Working through replacements in a nanobody against TonB

The target is the TonB family C-terminal domain from Enterobacterales: MSGHQGWQSEVHQRIAKTKRYPRAALRYRSTGVSHIKVVLDSRGQVIAASLLNSSGTKILDKEALATISRAAPFPTPPETLLVDGRVEFIAPIVFDTTSI

The starting nanobody, numbered sequentially like the target, is: QVQLQESGGGLVQPGGSLRLSCSASGSISNILLLGWYRQALGKQRELVANIDDDDREDYIDSVKGRFTISRDNAKNMVYLQMNSLKPEDTAVYFCNAVRLSPSNSTSFDWYWGQGTQVTVSS

Computed backbone of the complex, before any changes:
Amino acid sequence: MSGHQGWQSEVHQRIAKTKRYPRAALRYRSTGVSHIKVVLDSRGQVIAASLLNSSGTKILDKEALATISRAAPFPTPPETLLVDGRVEFIAPIVFDTTSI
Amino acid sequence: QVQLQESGGGLVQPGGSLRLSCSASGSISNILLLGWYRQALGKQRELVANIDDDDREDYIDSVKGRFTISRDNAKNMVYLQMNSLKPEDTAVYFCNAVRLSPSNSTSFDWYWGQGTQVTVSS
């Protein structure tokens, strides 16, 4: 409900604020979406992150992973979302040249 | 598989300067991000500065204008120049590397140094 949607919104905002375009990807006009599976602990620290679906470009996929690392810690997950002290979500990291 | 060793910590008066150094060895290809974190007594480890493959630097607000991260790829070194030091900068400083996992390049691992103590005291 609002707590879960509010937390997801904060997570998306954190990712968007942290994301940045690699210079090589700009030079080649590479775009795409990397989907990263992220596991957080109860404090929002990243326990694991892995690429589920490639953007089509290794440079963008590498930056998507780096974005997750730089964004840590994420907002503290609501207790209701934790399973065994952890929460798992999929983050779409969008690289679109219109935002540059 | 990445080994990080910090040096350059010590005791300094407020307003003083220190330069921390970190040497990286082992399997150092595919590093995504290099950085410095610090942990003050009784607090959680926090980011101080990082530098990416494009040499883009990030700093937490409390150190902007006083600290500078840099690297020397030929020597596999990363540095933190700390100027205008304040008592609240007192902490153990850790070098950090984020590297793509060597087996598949679909995940990453964090590597940490042992830490070096910085104490700012009058």

All structures and binding outcomes here are computational predictions, and none has been measured.

Problem: The starting nanobody is our baseline. Its Leu32, in CDR1, rests against target Lys62 and Ala66, and its Phe108, in CDR3, against target Ala49, Leu65 and Ser69. Is p.Leu32Phe with p.Phe108Ser positive, negative or null for predicted affinity?

Solution: Strongly negative, most likely. No reliable complex is modelled, and the baseline stays. Trading a ring for small, polar serine may uncover a nonpolar patch, though the two replacements cannot be judged separately.

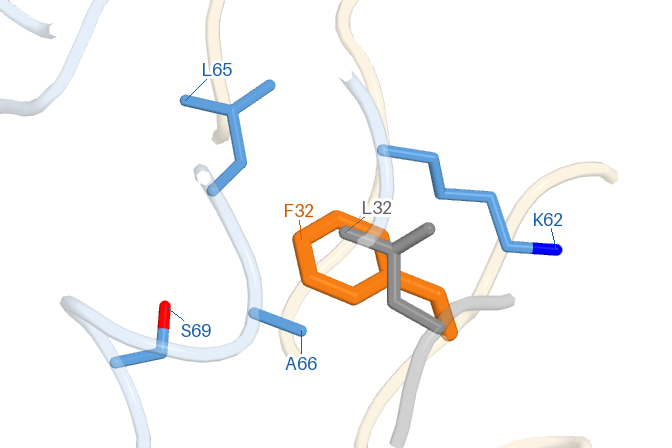
Binder p.Leu32Phe near target Lys62, Leu65, Ala66 and Ser69, with the old side chain gray, the new one orange and the target blue. Here and below, any dashes link polar atoms that lie close in one sampled model; the text goes by what most predictions agree on, which may be fewer bonds.

Problem: Binder Leu33, in CDR1, touches target Arg70, and Leu100, in CDR3, touches target Lys62. Would you expect p.Leu33Ile with p.Leu100Val to give a stronger or weaker binder?

Solution: Much weaker, by prediction, with no dependable docking. Both new residues stay nonpolar but branch closer to the backbone, which may spoil their fit against the target helix.

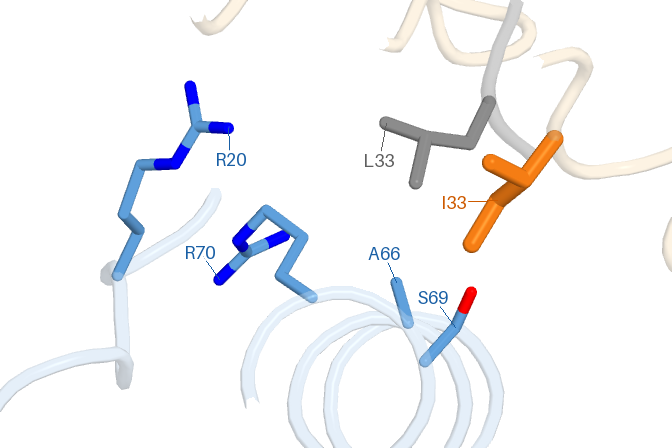
Binder p.Leu33Ile near target Arg20, Ala66, Ser69 and Arg70.

Problem: Binder Leu33 lies against target Arg70, while Asp54, in CDR2, touches and hydrogen bonds with target Arg23. Does p.Leu33Arg with p.Asp54Thr strengthen or weaken the modelled complex?

Solution: It weakens it greatly, leaving the binding position uncertain. Adding a positive charge and removing a negative one probably suits this arginine-rich surface poorly.

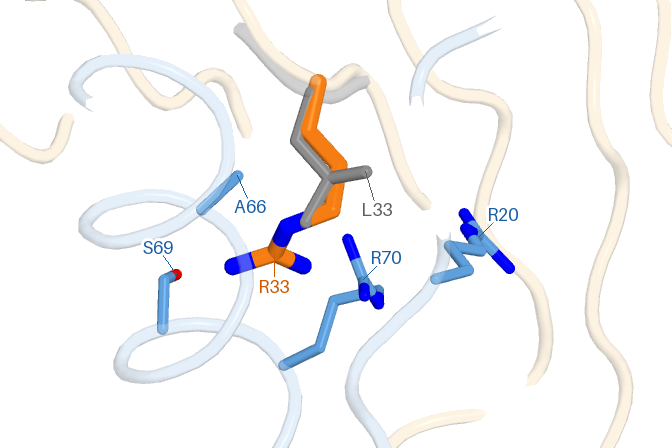
Binder p.Leu33Arg, overlaid on the baseline's pose, near target Arg20, Ala66, Ser69 and Arg70.

Problem: In CDR3, binder Phe108 contacts target Ala49, Leu65 and Ser69, while Asp109 has no lasting contact. What happens to predicted binding with p.Phe108Tyr and p.Asp109Tyr?

Solution: It likely goes up, and this mutant becomes the baseline. Tyr108 touches target Leu65 and makes backbone hydrogen bonding with target Ala49, while Tyr109 lies against target Ala48. The nanobody shifts, so its framework residues Tyr37 and Gln44 hydrogen bond to the backbone of target Ser69 and Arg43, respectively. Binder Leu33 moves from target Arg70 to Ala66, and binder Asp52 leaves both its salt bridge with target Arg20 and its unfavorable neighbor, target Glu63. A closer fit of CDR3 along the target strand may explain the gain, but neither tyrosine can take sole credit.

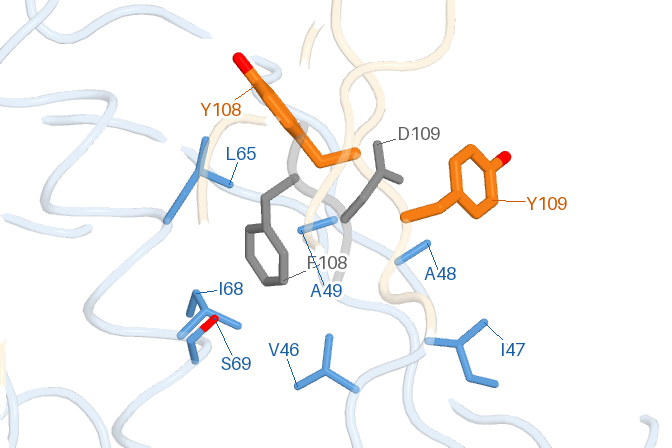
Binder p.Phe108Tyr and p.Asp109Tyr beside target Val46 to Ala49, Leu65, Ile68 and Ser69.

Problem: Binder Glu57, in CDR2, has no regular partner. Trp110, in CDR3, covers target Val46 through Ala49, Ile68 and Ser69, hydrogen bonding to Ser69 and, backbone to backbone, to Ile47. Does p.Glu57Trp with p.Trp110Gln compromise predicted recognition of the target?

Solution: Yes, severely, so the baseline stands. Gln110 only grazes target Val46, and Trp57 only brushes target Arg20. The nanobody shifts, and its Tyr37 loses the bond to the target Ser69 backbone. Glutamine probably cannot replace the broad ring that bridges the target's strand and helix.

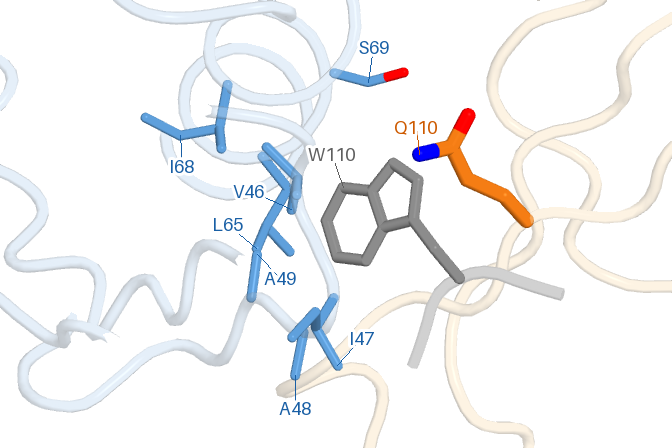
Binder p.Trp110Gln beside target Val46 to Ala49, Leu65, Ile68 and Ser69.

Problem: Binder Asp58, in CDR2, forms salt bridges with target Arg20 and Arg70. Binder Tyr108 touches target Leu65 and pairs with the backbone of target Ala49. How should p.Asp58Ser with p.Tyr108Phe change binding?

Solution: It is predicted to erode binding sharply, and no convincing complex emerges. Serine cannot balance the arginines' charge, a plausible cause, although the lost tyrosine hydroxyl may also matter.

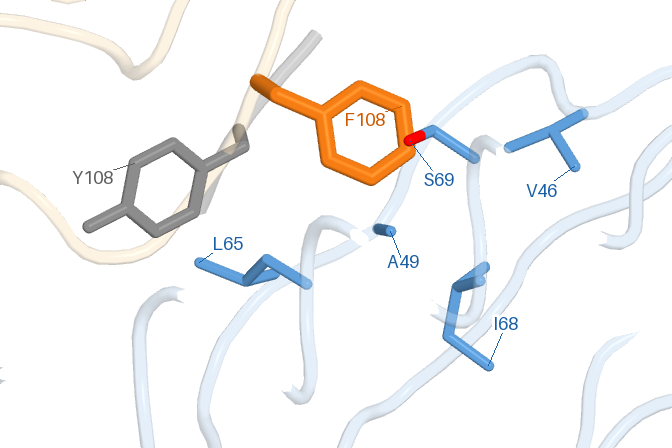
Binder p.Tyr108Phe near target Val46, Ala49, Leu65, Ile68 and Ser69.

Problem: Binder Leu33 sits against target Ala66, and binder Tyr109 against target Ala48. How would you rate p.Leu33Tyr with p.Tyr109Val for predicted affinity?

Solution: Negative, most likely. Tyr33 keeps the Ala66 contact and adds a hydrogen bond to the target Lys62 backbone, but Val109 scarcely reaches target Ile47 and Ala48. Binder Arg45 also comes near the like charge of target Arg43. Thinner packing and repulsion may outweigh the new bond.

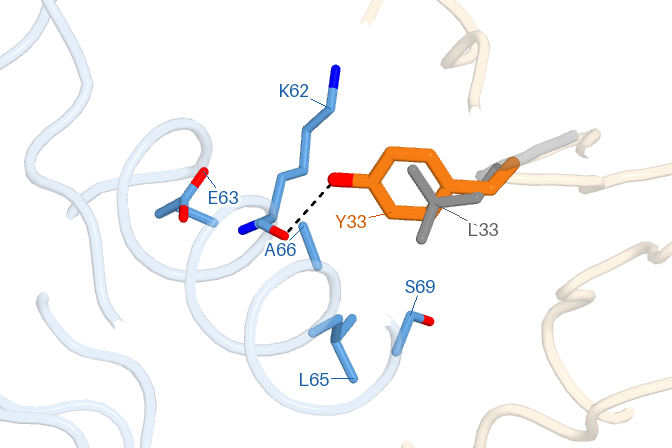
Binder p.Leu33Tyr near target Lys62, Glu63, Leu65, Ala66 and Ser69.

Problem: Binder Asp52, in CDR2, now touches target Lys62 and forms a salt bridge with it. Binder Tyr108 meets target Ala49 and Leu65. Would p.Asp52Gly with p.Tyr108Phe make a stronger or weaker binder in the model?

Solution: Far weaker, with no trustworthy placement on the target. Glycine removes a charge and may loosen CDR2. This is also another loss involving Phe108, which raises suspicion without isolating it.

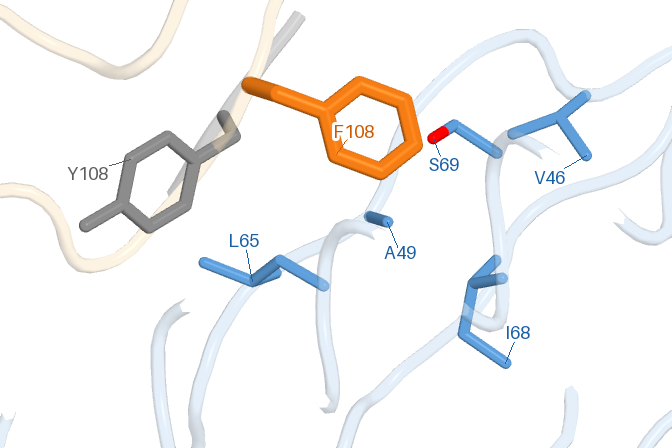
Binder p.Tyr108Phe among target Val46, Ala49, Leu65, Ile68 and Ser69.

Problem: Binder Asp58 pairs with target Arg20 and Arg70, and binder Trp110 spans the target strand around Ile47 and the helix at Ile68 and Ser69. Does p.Asp58Thr with p.Trp110Leu strengthen or weaken the predicted complex?

Solution: It weakens it so much that the model settles on no clear arrangement. Threonine lacks the charge, and leucine lacks tryptophan's breadth and hydrogen-bonding nitrogen. Either loss could be enough.

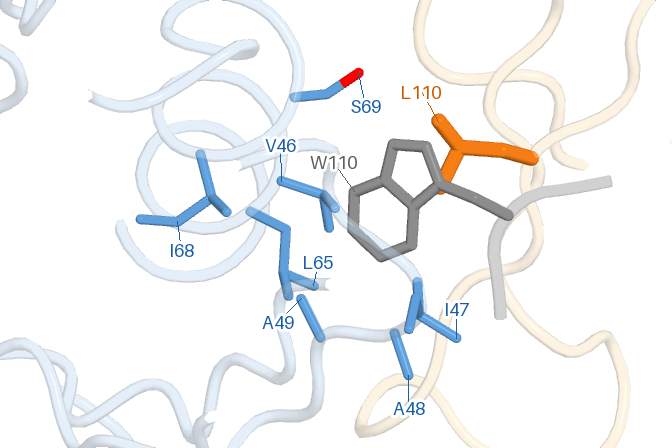
Binder p.Trp110Leu beside target Val46 to Ala49, Leu65, Ile68 and Ser69.

Problem: Binder Leu33 contacts target Ala66, while Thr106, in CDR3, hydrogen bonds backbone to backbone with target Leu51. What is expected of binding with p.Leu33Met and p.Thr106Phe?

Solution: It likely goes down. Both new residues keep the old contacts, so the local picture does not explain the drop. Elsewhere, salt bridges from binder Asp52 to target Lys62 and binder Asp58 to target Arg70 disappear. That may cost more than is saved as binder Arg56 escapes the like charge of Lys62.

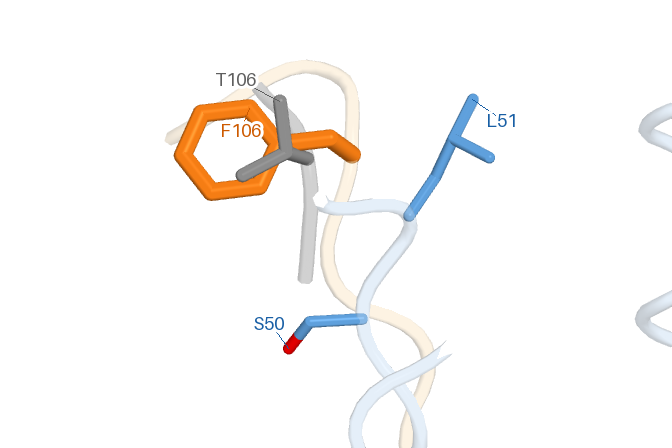
Binder p.Thr106Phe beside target Ser50 and Leu51.

Problem: The baseline's Leu33 lies on target Ala66, and its Asp58 bridges target Arg20 and Arg70. Does p.Leu33Asn with p.Asp58Thr compromise recognition in the prediction?

Solution: Yes, badly, and no credible docking remains. Asparagine puts a polar group at a nonpolar contact, and threonine again removes the arginines' acidic partner. Both probably hurt.

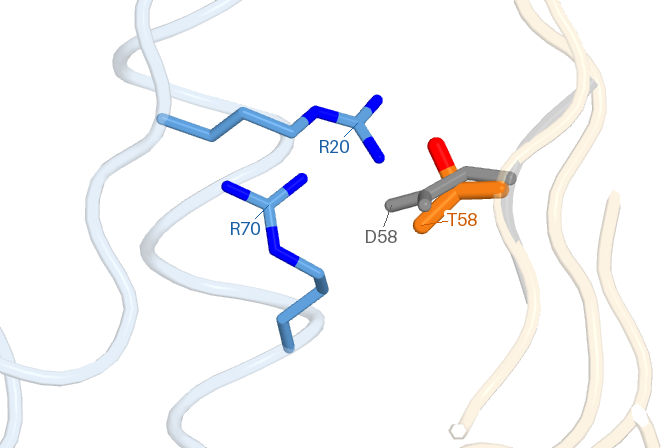
Binder p.Asp58Thr, overlaid on the baseline's pose, near target Arg20 and Arg70.

Problem: In CDR1, binder Leu32 touches target Lys62 and Leu65, and Leu33 touches target Ala66. Briefly, how does p.Leu32Ile with p.Leu33Ser change computed binding?

Solution: It erodes it heavily. Neither new residue holds a consistent contact, and relieving the repulsion between binder Arg56 and target Lys62 does not compensate. CDR1 seems to need nonpolar side chains with enough reach to meet the helix.

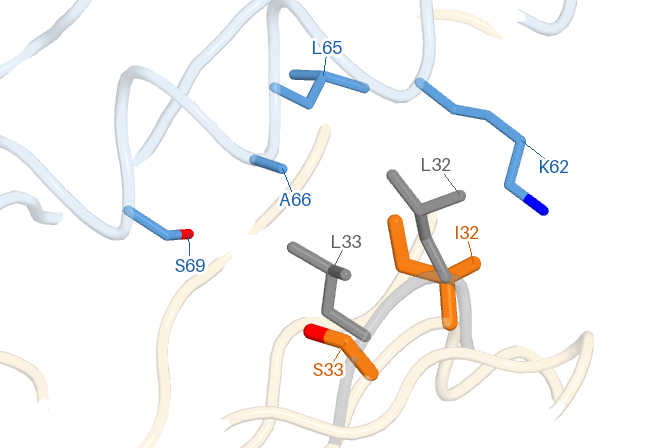
Binder p.Leu32Ile and p.Leu33Ser near target Lys62, Leu65, Ala66 and Ser69.

Problem: In CDR2, binder Asp52 forms a salt bridge with target Lys62, while Arg56 sits near that same positive charge. Is p.Asp52Pro with p.Arg56Lys positive, negative or null for predicted affinity?

Solution: Negative, most likely. Neither new residue stays in touch with the target, and binder Asp58 loses its salt bridge to target Arg70. The repulsion is gone, but proline may reshape the loop at the expense of useful charge pairs.

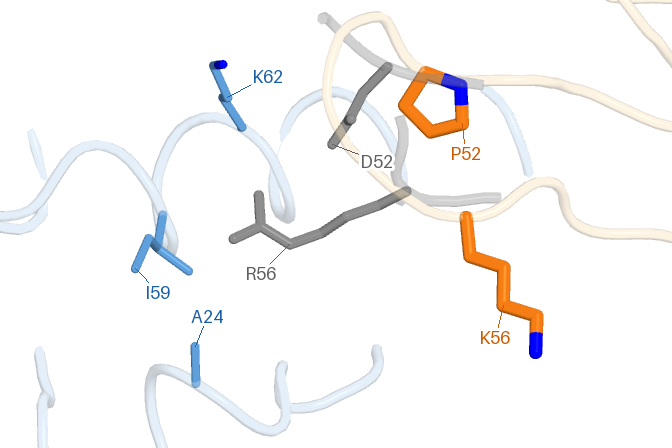
Binder p.Asp52Pro and p.Arg56Lys near target Ala24, Ile59 and Lys62.

Problem: Binder Asp52 pairs with target Lys62, and binder Tyr108 lies against target Leu65 while bonding to the backbone of target Ala49. Would you expect a stronger or weaker binder from p.Asp52Ser with p.Tyr108Asn?

Solution: Much weaker, by prediction, without a well-defined complex. Asparagine still has a backbone to offer Ala49, but no ring to cover Leu65. That may matter more than losing Asp52, since the Pro52 mutant still docks.

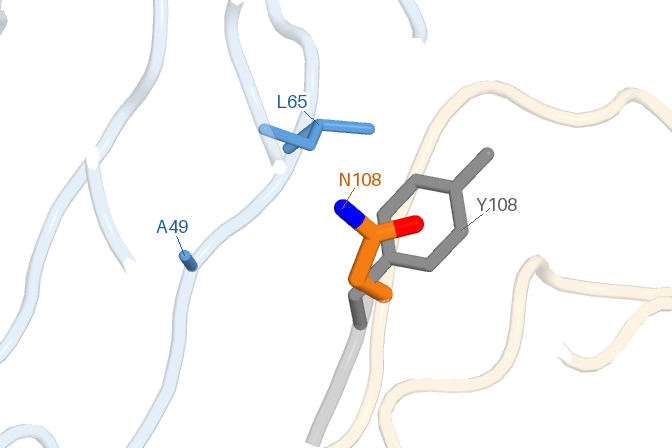
Binder p.Tyr108Asn near target Ala49 and Leu65.

Problem: In CDR3, binder Ser107 hydrogen bonds to target Ser50, and Tyr108 meets target Ala49 and Leu65. Does p.Ser107Gly with p.Tyr108Phe strengthen or weaken the modelled complex?

Solution: It weakens it greatly, and the nanobody finds no secure position. Glycine removes a hydroxyl and may make this strand-pairing segment too flexible. Every return to Phe108 has lost, but always with a second replacement, and the starting nanobody docks with it.

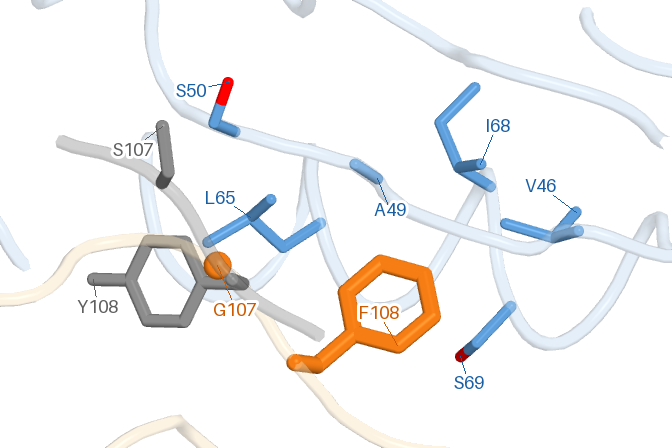
Binder p.Ser107Gly and p.Tyr108Phe near target Val46, Ala49, Ser50, Leu65, Ile68 and Ser69.

Problem: Binder Leu32 rests on target Lys62 and Leu65, and binder Ser107 hydrogen bonds to target Ser50. What happens to predicted binding with p.Leu32Phe and p.Ser107Thr?

Solution: It likely goes up, making this mutant the baseline. Both new residues keep their partners, and binder Asp52 even loses its salt bridge to target Lys62, so the contacts alone do not explain the gain. Phenylalanine may cover the helix more fully, and threonine may favor a strand shape while keeping a hydroxyl. Phe32 also appears in the first mutant, suggesting that Ser108 or the earlier pose was the trouble there.

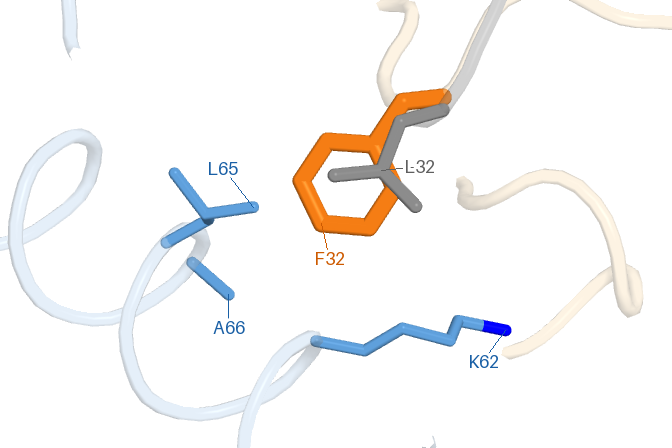
Binder p.Leu32Phe beside target Lys62, Leu65 and Ala66.

The best design carries p.Leu32Phe, p.Ser107Thr, p.Phe108Tyr and p.Asp109Tyr. It has a confidently modelled interface and is predicted to bind far better than the start. Its sequence is: QVQLQESGGGLVQPGGSLRLSCSASGSISNIFLLGWYRQALGKQRELVANIDDDDREDYIDSVKGRFTISRDNAKNMVYLQMNSLKPEDTAVYFCNAVRLSPSNSTTYYWYWGQGTQVTVSS

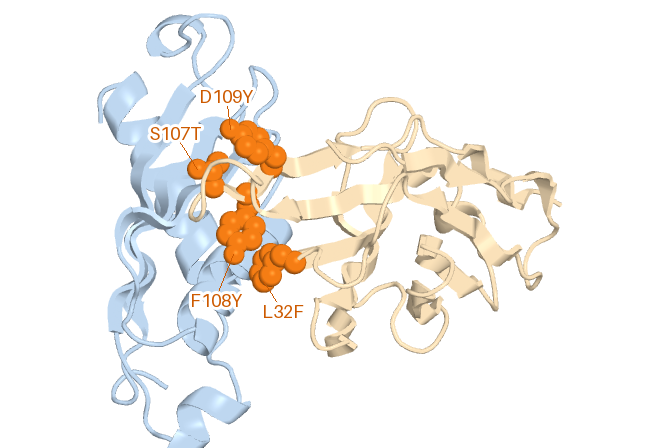
The whole final complex, with the target pale blue, the binder pale orange and the side chains that differ from the start as orange spheres.

The predictions favor a CDR3 that runs along the target strand, with binder positions 106, 108 and 110 pairing with the backbone of target Leu51, Ala49 and Ile47. They favor a small hydroxyl side chain at 107 for target Ser50, tyrosines at 108 and 109 for target Leu65 and Ala48, and tryptophan at 110 between strand and helix. On that helix, they favor binder Phe32 against target Lys62 and Leu65, Leu33 against target Ala66, and framework Tyr37 bonding to target Ser69.

In CDR2, the preference is for acidic residues: Asp58 for target Arg20 and Arg70, and Asp53 and Asp54 for target Lys62. Because replacements always come in pairs, these preferences are inferences. With that caveat, the predictions argue against shrinking the aromatic residues at binder positions 108 to 110, removing the charge at 58, replacing Leu33, or putting glycine or proline at the loop contacts tried here.